Substitutions in a minibinder against a lamiid ACB domain-containing protein

A proline in a surface loop is the landmark of this site on the target, an ACB domain-containing protein from lamiids. The binder is an 89-residue helical minibinder. All structures and effects described here are computational predictions, and none rests on a binding measurement.

Target sequence: MGLKEKFEEHHLKDKLLPGTIDHKDMLILYGLYKQAKIGNVNTDPSTFSNGIDIAMWDAWKAVEGKPTDEAMTEYIAKVKALVHETSTSSLTICHCCSIC

Starting design: GPSLLSEEEKREIRRIMRGYREEIAEEYREKLRRKGFSDDEIERRVREFKAFFREAVERLLEKGLLRRSSMKKVATQLYFWGYFYLLDQ

The predicted pose of the binder on its target:
């Protein structure tokens, strides 16, 4: 399976549950996704009307110039790391059980 | 369960989240329209988003991860996820 197919296979809806990821990590994922899918940022943020859209544009701008295959690789790695963190946190958050 | 939410509390949370879902769906319609999508394509994508949103709410309730204090945070994240599924495809 090639890199592009692996990238497309790592859809957030199939791997992660909304509400379990820090907003900062979601923005990192978005920036990498846009760089991998579209390339360099190509929109003017002055047309945006809300802070979420502006933050998403900033995240895409932050990875401007990153090669497509590097963005895909980093996106896949970040998704896998977050899947591990949320699974581990879900399984190991029982503080009483881990100490007792 | 771990949430300790009554069925009445879950019903109220579903109602409020449905309100957020509909508000977000309307914003997505406008964004897709500005991008030049046809009415049929817009409604197909919005239907897909609403199904995703509903499924996420139910799974979070089942796992005890959605309560009154987290509804806006979850709605914000589901708004962001719409970009992955609907707007930037």
């Amino acid at each position: 399976m090639g890199l592009k197919e692996k990238f497309e296979e790592h859809h957030l809806k199939d791997k992660l549950l909304p509400g379990t990821i820090d907003h900062k990590d979601m923005l990192i994922l978005y920036g990498l996704y846009k760089q991998a899918k579209i390339g360099n940022v190509n929109t003017d943020p002055s047309t945006f009307s809300n802070g979420i859209d502006i933050a998403m544009w900033d995240a895409w701008k932050a990875v401007e110039g990153k090669p497509t295959d590097e963005a895909m690789t980093e996106y896949i790695a970040k998704v896998k790391a977050l899947v591990h963190e949320t699974s581990t946190s879900s399984l190991t958050i029982c503080h009483c059980c881990s100490i007792c | 369960g771990p949430s300790l939410l009554s069925e009445e509390e879950k019903r109220e949370i579903r109602r409020i989240m449905r309100g957020y879902r509909e508000e977000i769906a309307e914003e997505y319609r406008e964004k897709l329209r500005r991008k030049g999508f046809s009415d049929d394509e817009i409604e197909r994508r919005v239907r897909e988003f609403k199904a995703f949103f509903r499924e996420a709410v139910e799974r979070l309730l089942e796992k005890g991860l959605l309560r009154r204090s987290s509804m806006k945070k979850v709605a914000t994240q589901l708004y962001f996820w719409g970009y992955f599924y609907l707007l930037d495809q």

Initially, the binder's second and third helices surround the target's Leu17 and Pro18. The third continues across target Leu12, Met26, Tyr30, Tyr33 and Met56, while the first approaches target Asn50 and Asp53. Each trial is compared with the parent sequence, the best design up to that point.

Trial 1. With Q77H, Y83Q and F84M, all in the third helix, the modelled interface improves. Binder His77 retains the glutamine's hydrogen bond to the target's Gly19 backbone, trades the one to Ile21 for one to His23, and packs against Pro18 and Ile21. Binder Gln83 keeps target Met56 but gives up Tyr30 and Asp53. Binder Met84 touches target Tyr30 and Tyr33, bonding to the latter through its backbone, but no longer reaches Leu12 or Leu29. Histidine's polar ring may suit the loop, although no substitution can be credited individually. All three are carried forward.

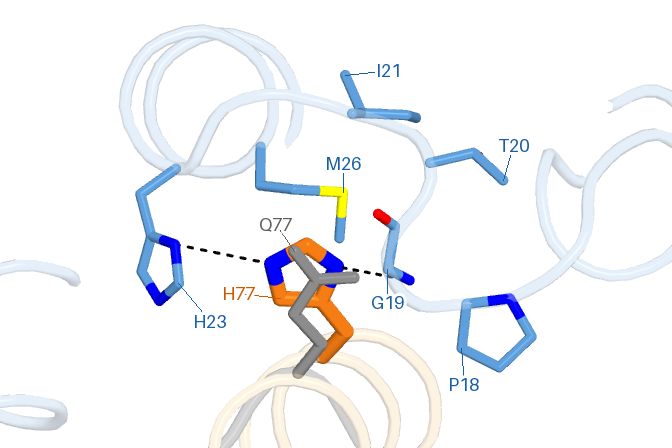
Q77H near target Pro18, Gly19, Ile21 and His23, with the old side chain gray, the new one orange and target residues blue. In every panel, a dashed line is a polar contact in that particular model; a bond that most other predictions lack is treated as absent in the text.

Trial 2. The combination of R59T, M84L and L86H is predicted to bind far worse. In the binder's second helix, Thr59 loses the arginine's packing against target Leu17, perhaps because it is too short. Binder Leu84 still meets target Tyr30 and Tyr33 but lacks the backbone hydrogen bond, and position 86 has no stable contact before or after. Other binder contacts with target Lys13 and Pro18 also disappear. The loss cannot be assigned to one substitution, and the parent sequence stays.

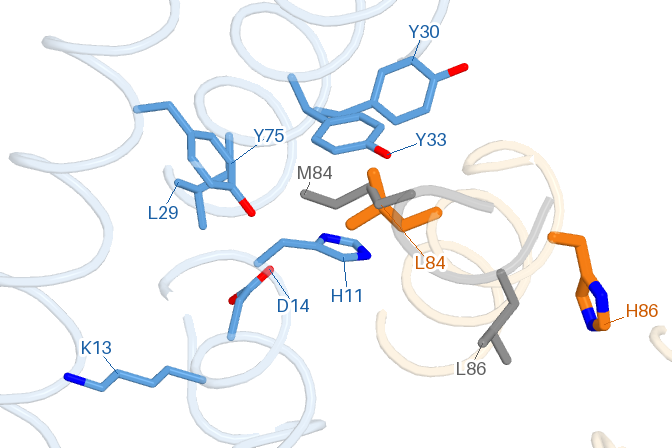
M84L and L86H, shown with target residues including Lys13, Tyr30 and Tyr33.

Trial 3. Y85L greatly reduces predicted binding. At the end of the third helix, binder Tyr85 lies against target His11, Leu12, Lys13 and Tyr33 and forms hydrogen bonds to Tyr75 and the Leu12 backbone. The variant cannot be placed reliably on the target and is discarded. Leucine has neither the broad ring nor the hydroxyl, and either may be needed here.

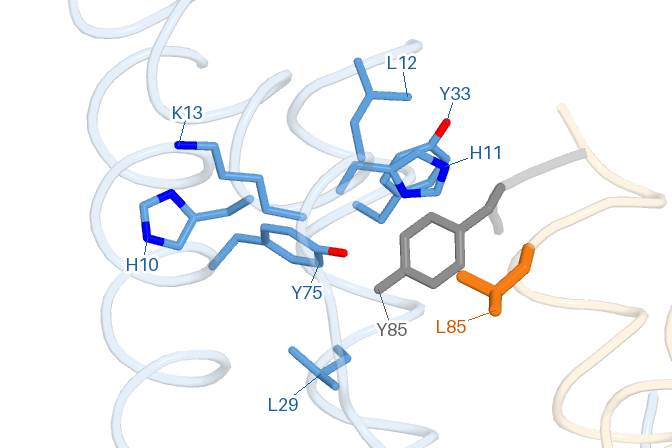
Y85L among target His11, Leu12, Lys13, Tyr33 and Tyr75.

Trial 4. Together, K31A, F80Y and M84R are expected to hurt severely. No dependable binding arrangement emerges, so only the old contacts offer clues. Alanine removes the salt bridge from first-helix Lys31 to target Asp53. Tyrosine adds a hydroxyl where binder Phe80 meets the nonpolar target residues Met26, Leu27, Ile52 and Met56, and arginine brings charge to position 84, beside target Tyr30 and Tyr33. Any of these could be costly, and none is kept.

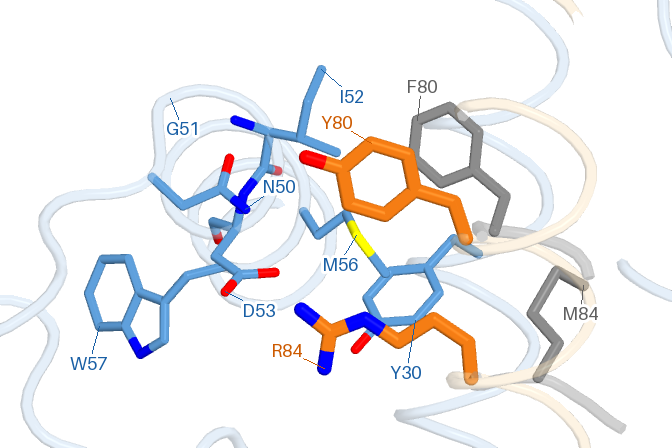
F80Y and M84R near target Tyr30, Ile52 and Met56, with the variant superposed on the earlier design's pose.

Trial 5. T76I leaves predicted binding essentially unchanged. In the third helix, binder Thr76 rests against target His23, whereas the more hydrophobic isoleucine meets target Ile52 instead. One contact apparently compensates for the other, and threonine is retained.

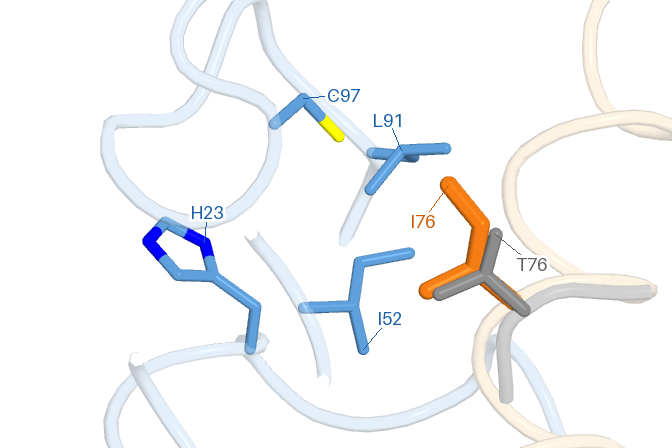
T76I with target His23 and Ile52.

Trial 6. After W81R, the modelled interface deteriorates sharply. Binder Trp81, in the third helix, fits among target Leu12, Lys13, Leu16, Leu17, Pro18 and Met26, where the loop adjoins the helices. With arginine, the binder's position becomes uncertain. A flexible, charged side chain probably cannot replace the large indole ring in these mostly nonpolar surroundings, so tryptophan stays.

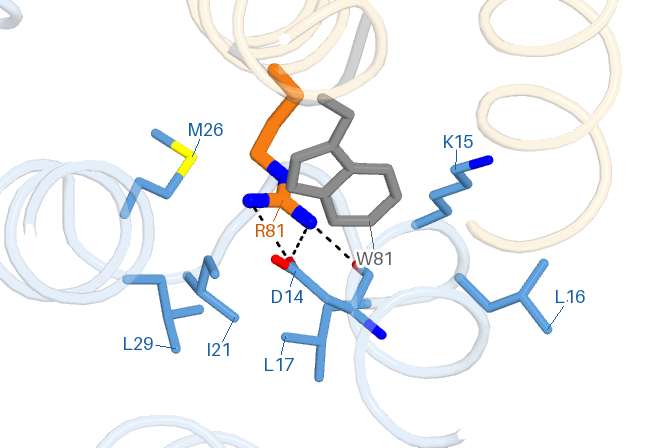
W81R near target Leu16, Leu17 and Met26.

Trial 7. A variant carrying L60S, Y79L and D88A is predicted to bind much worse. It yields no trustworthy complex and is set aside. In the parent sequence, second-helix Leu60 covers target Leu17 and Pro18; third-helix Tyr79 packs against target Ile52, Asp53 and Met56 and hydrogen-bonds to Asp53; and Asp88, in the terminal loop, pairs with target Lys34. Serine offers less nonpolar surface, leucine no hydroxyl and alanine no charge, but their separate costs are unknown.

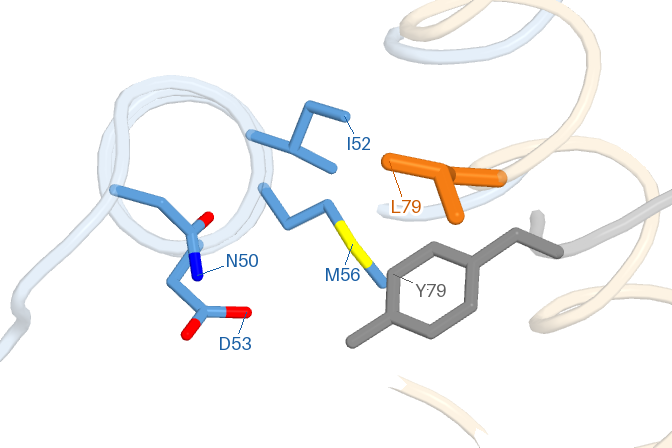
Y79L beside target Asn50, Ile52, Asp53 and Met56.

Trial 8. Q83V makes little difference to predicted binding. Binder Val83 keeps the glutamine's contact with target Met56 and adds Tyr30. Elsewhere, binder Met84 gains target Leu12, while some contacts with target Lys13, Leu17 and Pro18 lapse. These shifts may cancel, and position 83 seems to tolerate a small nonpolar residue. Glutamine remains in the parent sequence.

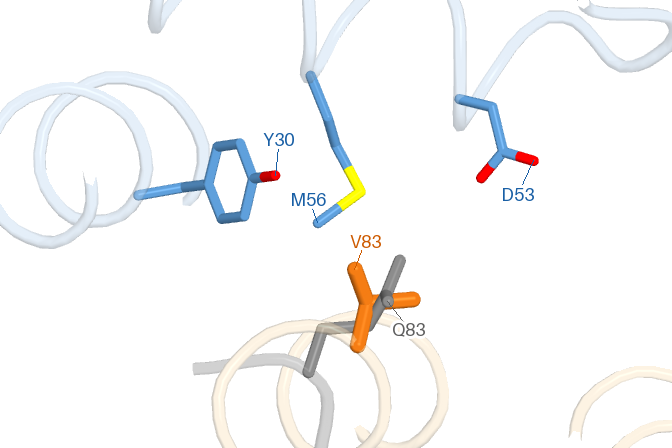
Q83V with target Tyr30, Asp53 and Met56.

Trial 9. Y79W is expected to hurt. Binder Trp79 still packs against target Ile52 and Met56 but loses the tyrosine's contact and hydrogen bond with Asp53. Binder Trp81 also parts from target Met26. A larger ring appears not to make up for a hydroxyl positioned to meet the carboxylate, and the substitution is dropped.

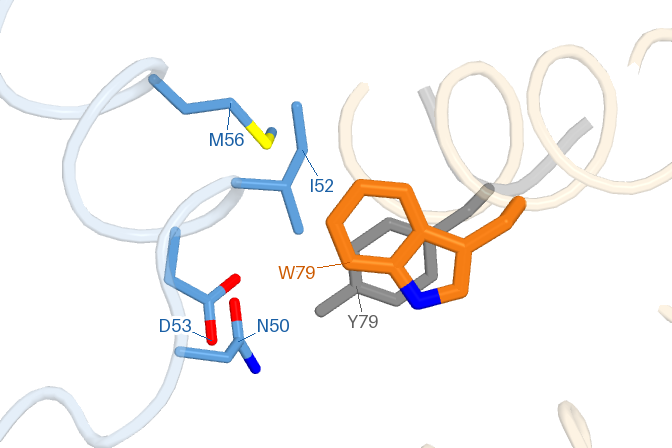
Y79W next to target Ile52, Asp53 and Met56.

Trial 10. F80M greatly improves predicted binding. Binder Met80 touches the same target residues as the phenylalanine (Met26, Leu27, Ile52 and Met56), and binder Met84 gains target Leu12. So small a change in contacts does not by itself explain the size of the effect. Possibly the flexible methionine fits this hydrophobic patch better than a rigid ring, letting the third helix settle. This variant becomes the parent sequence.

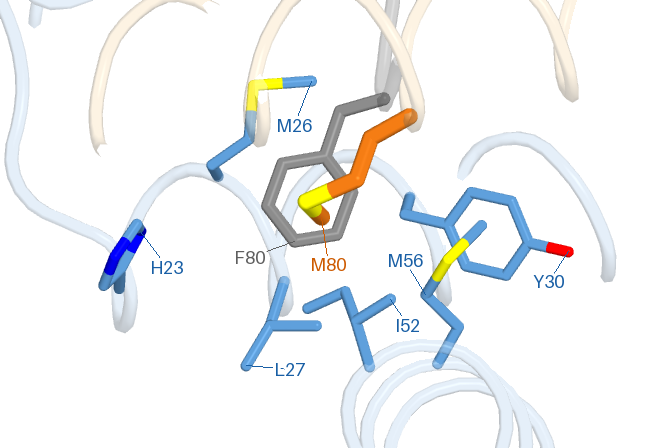
F80M among target Met26, Leu27, Ile52 and Met56.

Trial 11. With K73R, Y79K and D88N, the modelled interface deteriorates markedly. Third-helix Lys73 packs against target Gly19 and His23 and bonds to the Ile21 backbone, whereas arginine only grazes the loop. Binder Lys79 keeps target Ile52 but loses Asp53 and Met56. Neutral binder Asn88 forfeits the salt bridge to target Lys34 and contact with Tyr33 and Lys37. Polar links vanish at all three positions, so the losses may be cumulative. The set is not adopted.

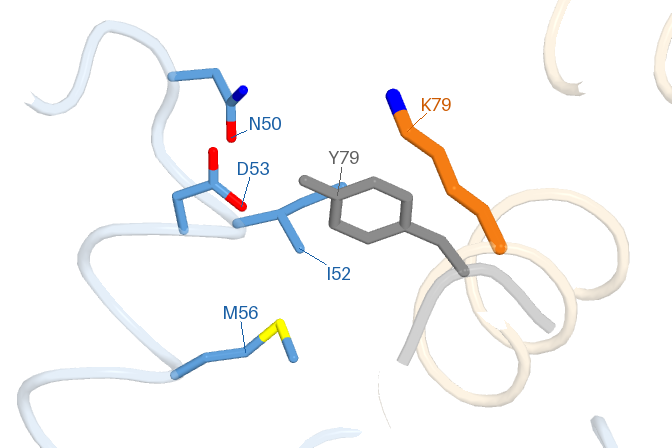
Y79K near target Ile52, Asp53 and Met56.

Trial 12. Y79R is predicted to bind worse. Although arginine could in principle pair with target Asp53, binder Arg79 touches only Ile52, giving up the tyrosine's hydrogen bond and its packing against Met56. As with lysine, the positive charge finds no partner, which suggests that the shape and reach of tyrosine matter more than charge. Tyr79 is kept.

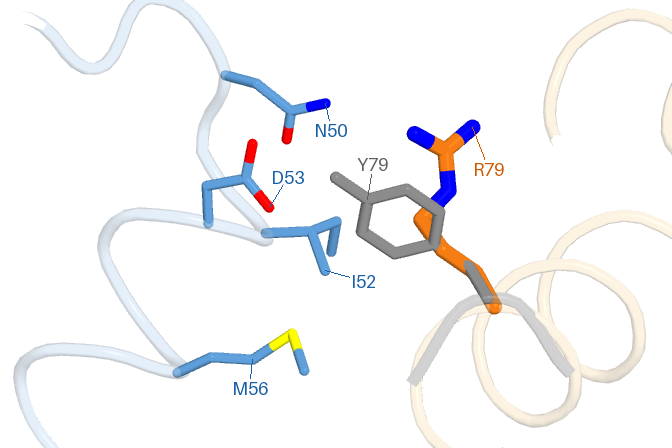
Y79R alongside target Asn50, Ile52, Asp53 and Met56.

Trial 13. E27L has no appreciable effect on predicted binding. Glu27, in the binder's first helix, lies close to the similarly charged target Asp53. Leucine removes that apparent repulsion but finds no lasting target contact, and binder Ala56 loses target Pro18. The repulsion may be weak or offset by this loss, and the parent sequence is unchanged.

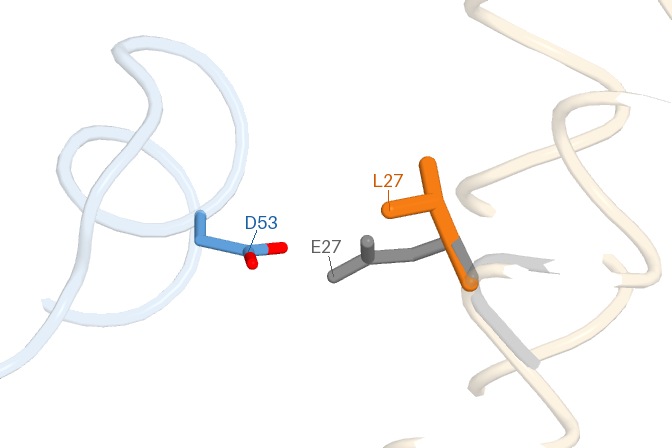
E27L with target Asp53.

Trial 14. Q83H is expected to help. In the current parent sequence, binder Gln83 packs against target Met56 and hydrogen-bonds to Asp53; histidine retains only the Met56 contact. The contacts therefore do not account for the gain, although a compact ring might lie more favorably against the methionine. His83 is carried forward.

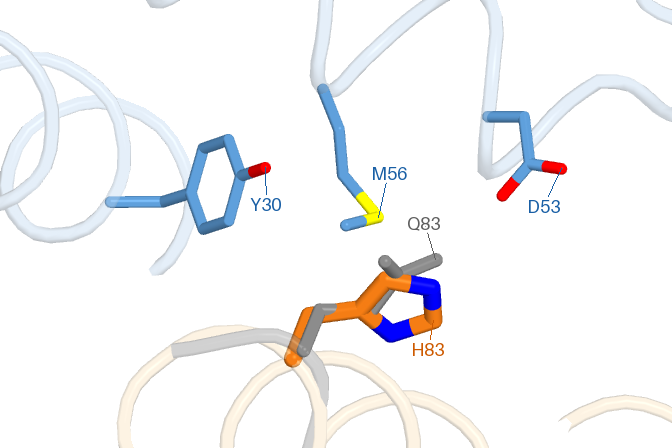
Q83H near target Tyr30, Asp53 and Met56.

Trial 15. Combining K31N, R59W and T76F strongly reduces predicted binding. Binder Asn31 replaces the salt bridge to target Asp53 with hydrogen bonds to Ser49 and Asp53. Binder Trp59 still meets target Leu17, while binder Phe76 keeps target Ile52 but loses His23. New contacts form elsewhere, yet binder Phe52 and Ala56 leave target Lys13 and Pro18. The lost charge pair or a shift caused by the bulky rings could be responsible, and all three substitutions are discarded.

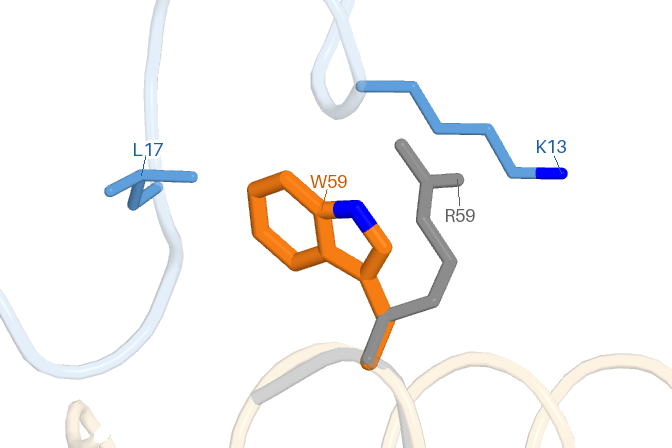
R59W near target Lys13 and Leu17, with the old binder superposed on the new pose.

Trial 16. M84F, which restores the starting residue, is predicted to bind worse. Binder Phe84 keeps target Leu12, Tyr30 and Tyr33 and adds Leu29 and a backbone hydrogen bond to Tyr33. Farther away, however, binder Leu60 loses target Pro18, and binder Lys73 loses target Gly19 and its bond to the Ile21 backbone, which binder His77 takes up. The ring may gain local packing at the expense of the fit around the loop. Met84 stays.

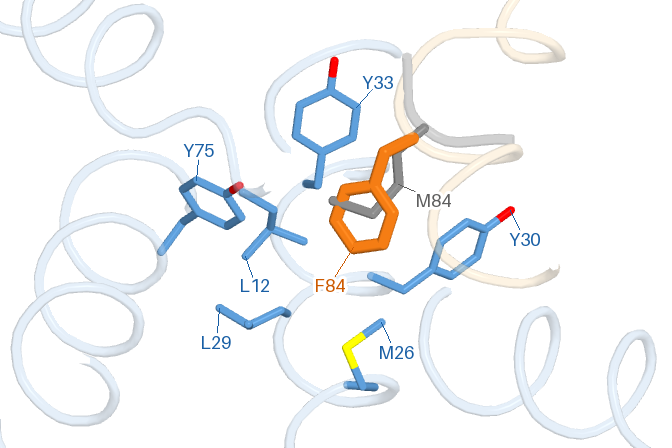
M84F among target Leu12, Leu29, Tyr30 and Tyr33.

The best design overall comes from trial 14 and differs from the start by Q77H, F80M, Y83H and F84M. It is predicted to bind far better than the starting design, and its interface is modelled with confidence.

Final design: GPSLLSEEEKREIRRIMRGYREEIAEEYREKLRRKGFSDDEIERRVREFKAFFREAVERLLEKGLLRRSSMKKVATHLYMWGHMYLLDQ

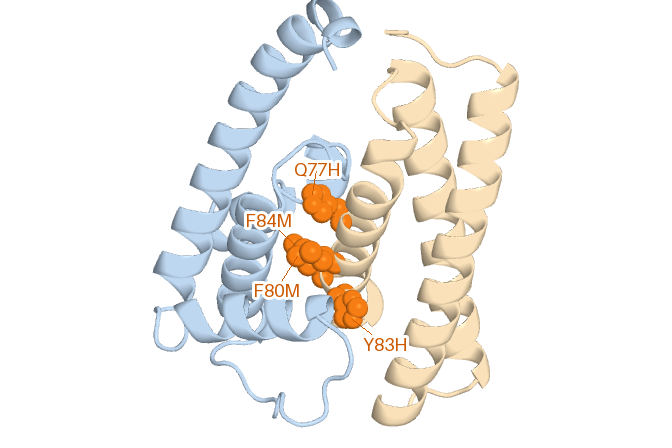
The final complex, with the target pale blue, the binder pale orange and side chains that differ from the start as orange spheres.

For this target, the predictions favor an interface carried mainly by the binder's third helix. They call for tryptophan at position 81 beside target Leu12, Pro18 and Met26, and for tyrosines at 79 and 85, which combine ring packing with hydrogen bonds to target Asp53 and to Tyr75 and the Leu12 backbone, respectively. Flexible methionine is preferred over phenylalanine at 80 and 84, facing the nonpolar surface around target Met26, Tyr30 and Tyr33. Histidine is favored at 83, against target Met56.

Binder His77, Lys73, Leu60 and Arg59 along the target loop also appear worth keeping, as do the salt bridges from binder Lys31 and Asp88 to target Asp53 and Lys34, although these positions are only tested in combinations. Binder positions 27 and 76 tolerate the nonpolar replacements tried. The predictions argue against charged side chains at 79 or 81, tryptophan at 79, leucine at 85, and added bulk chosen simply because it touches more of the target.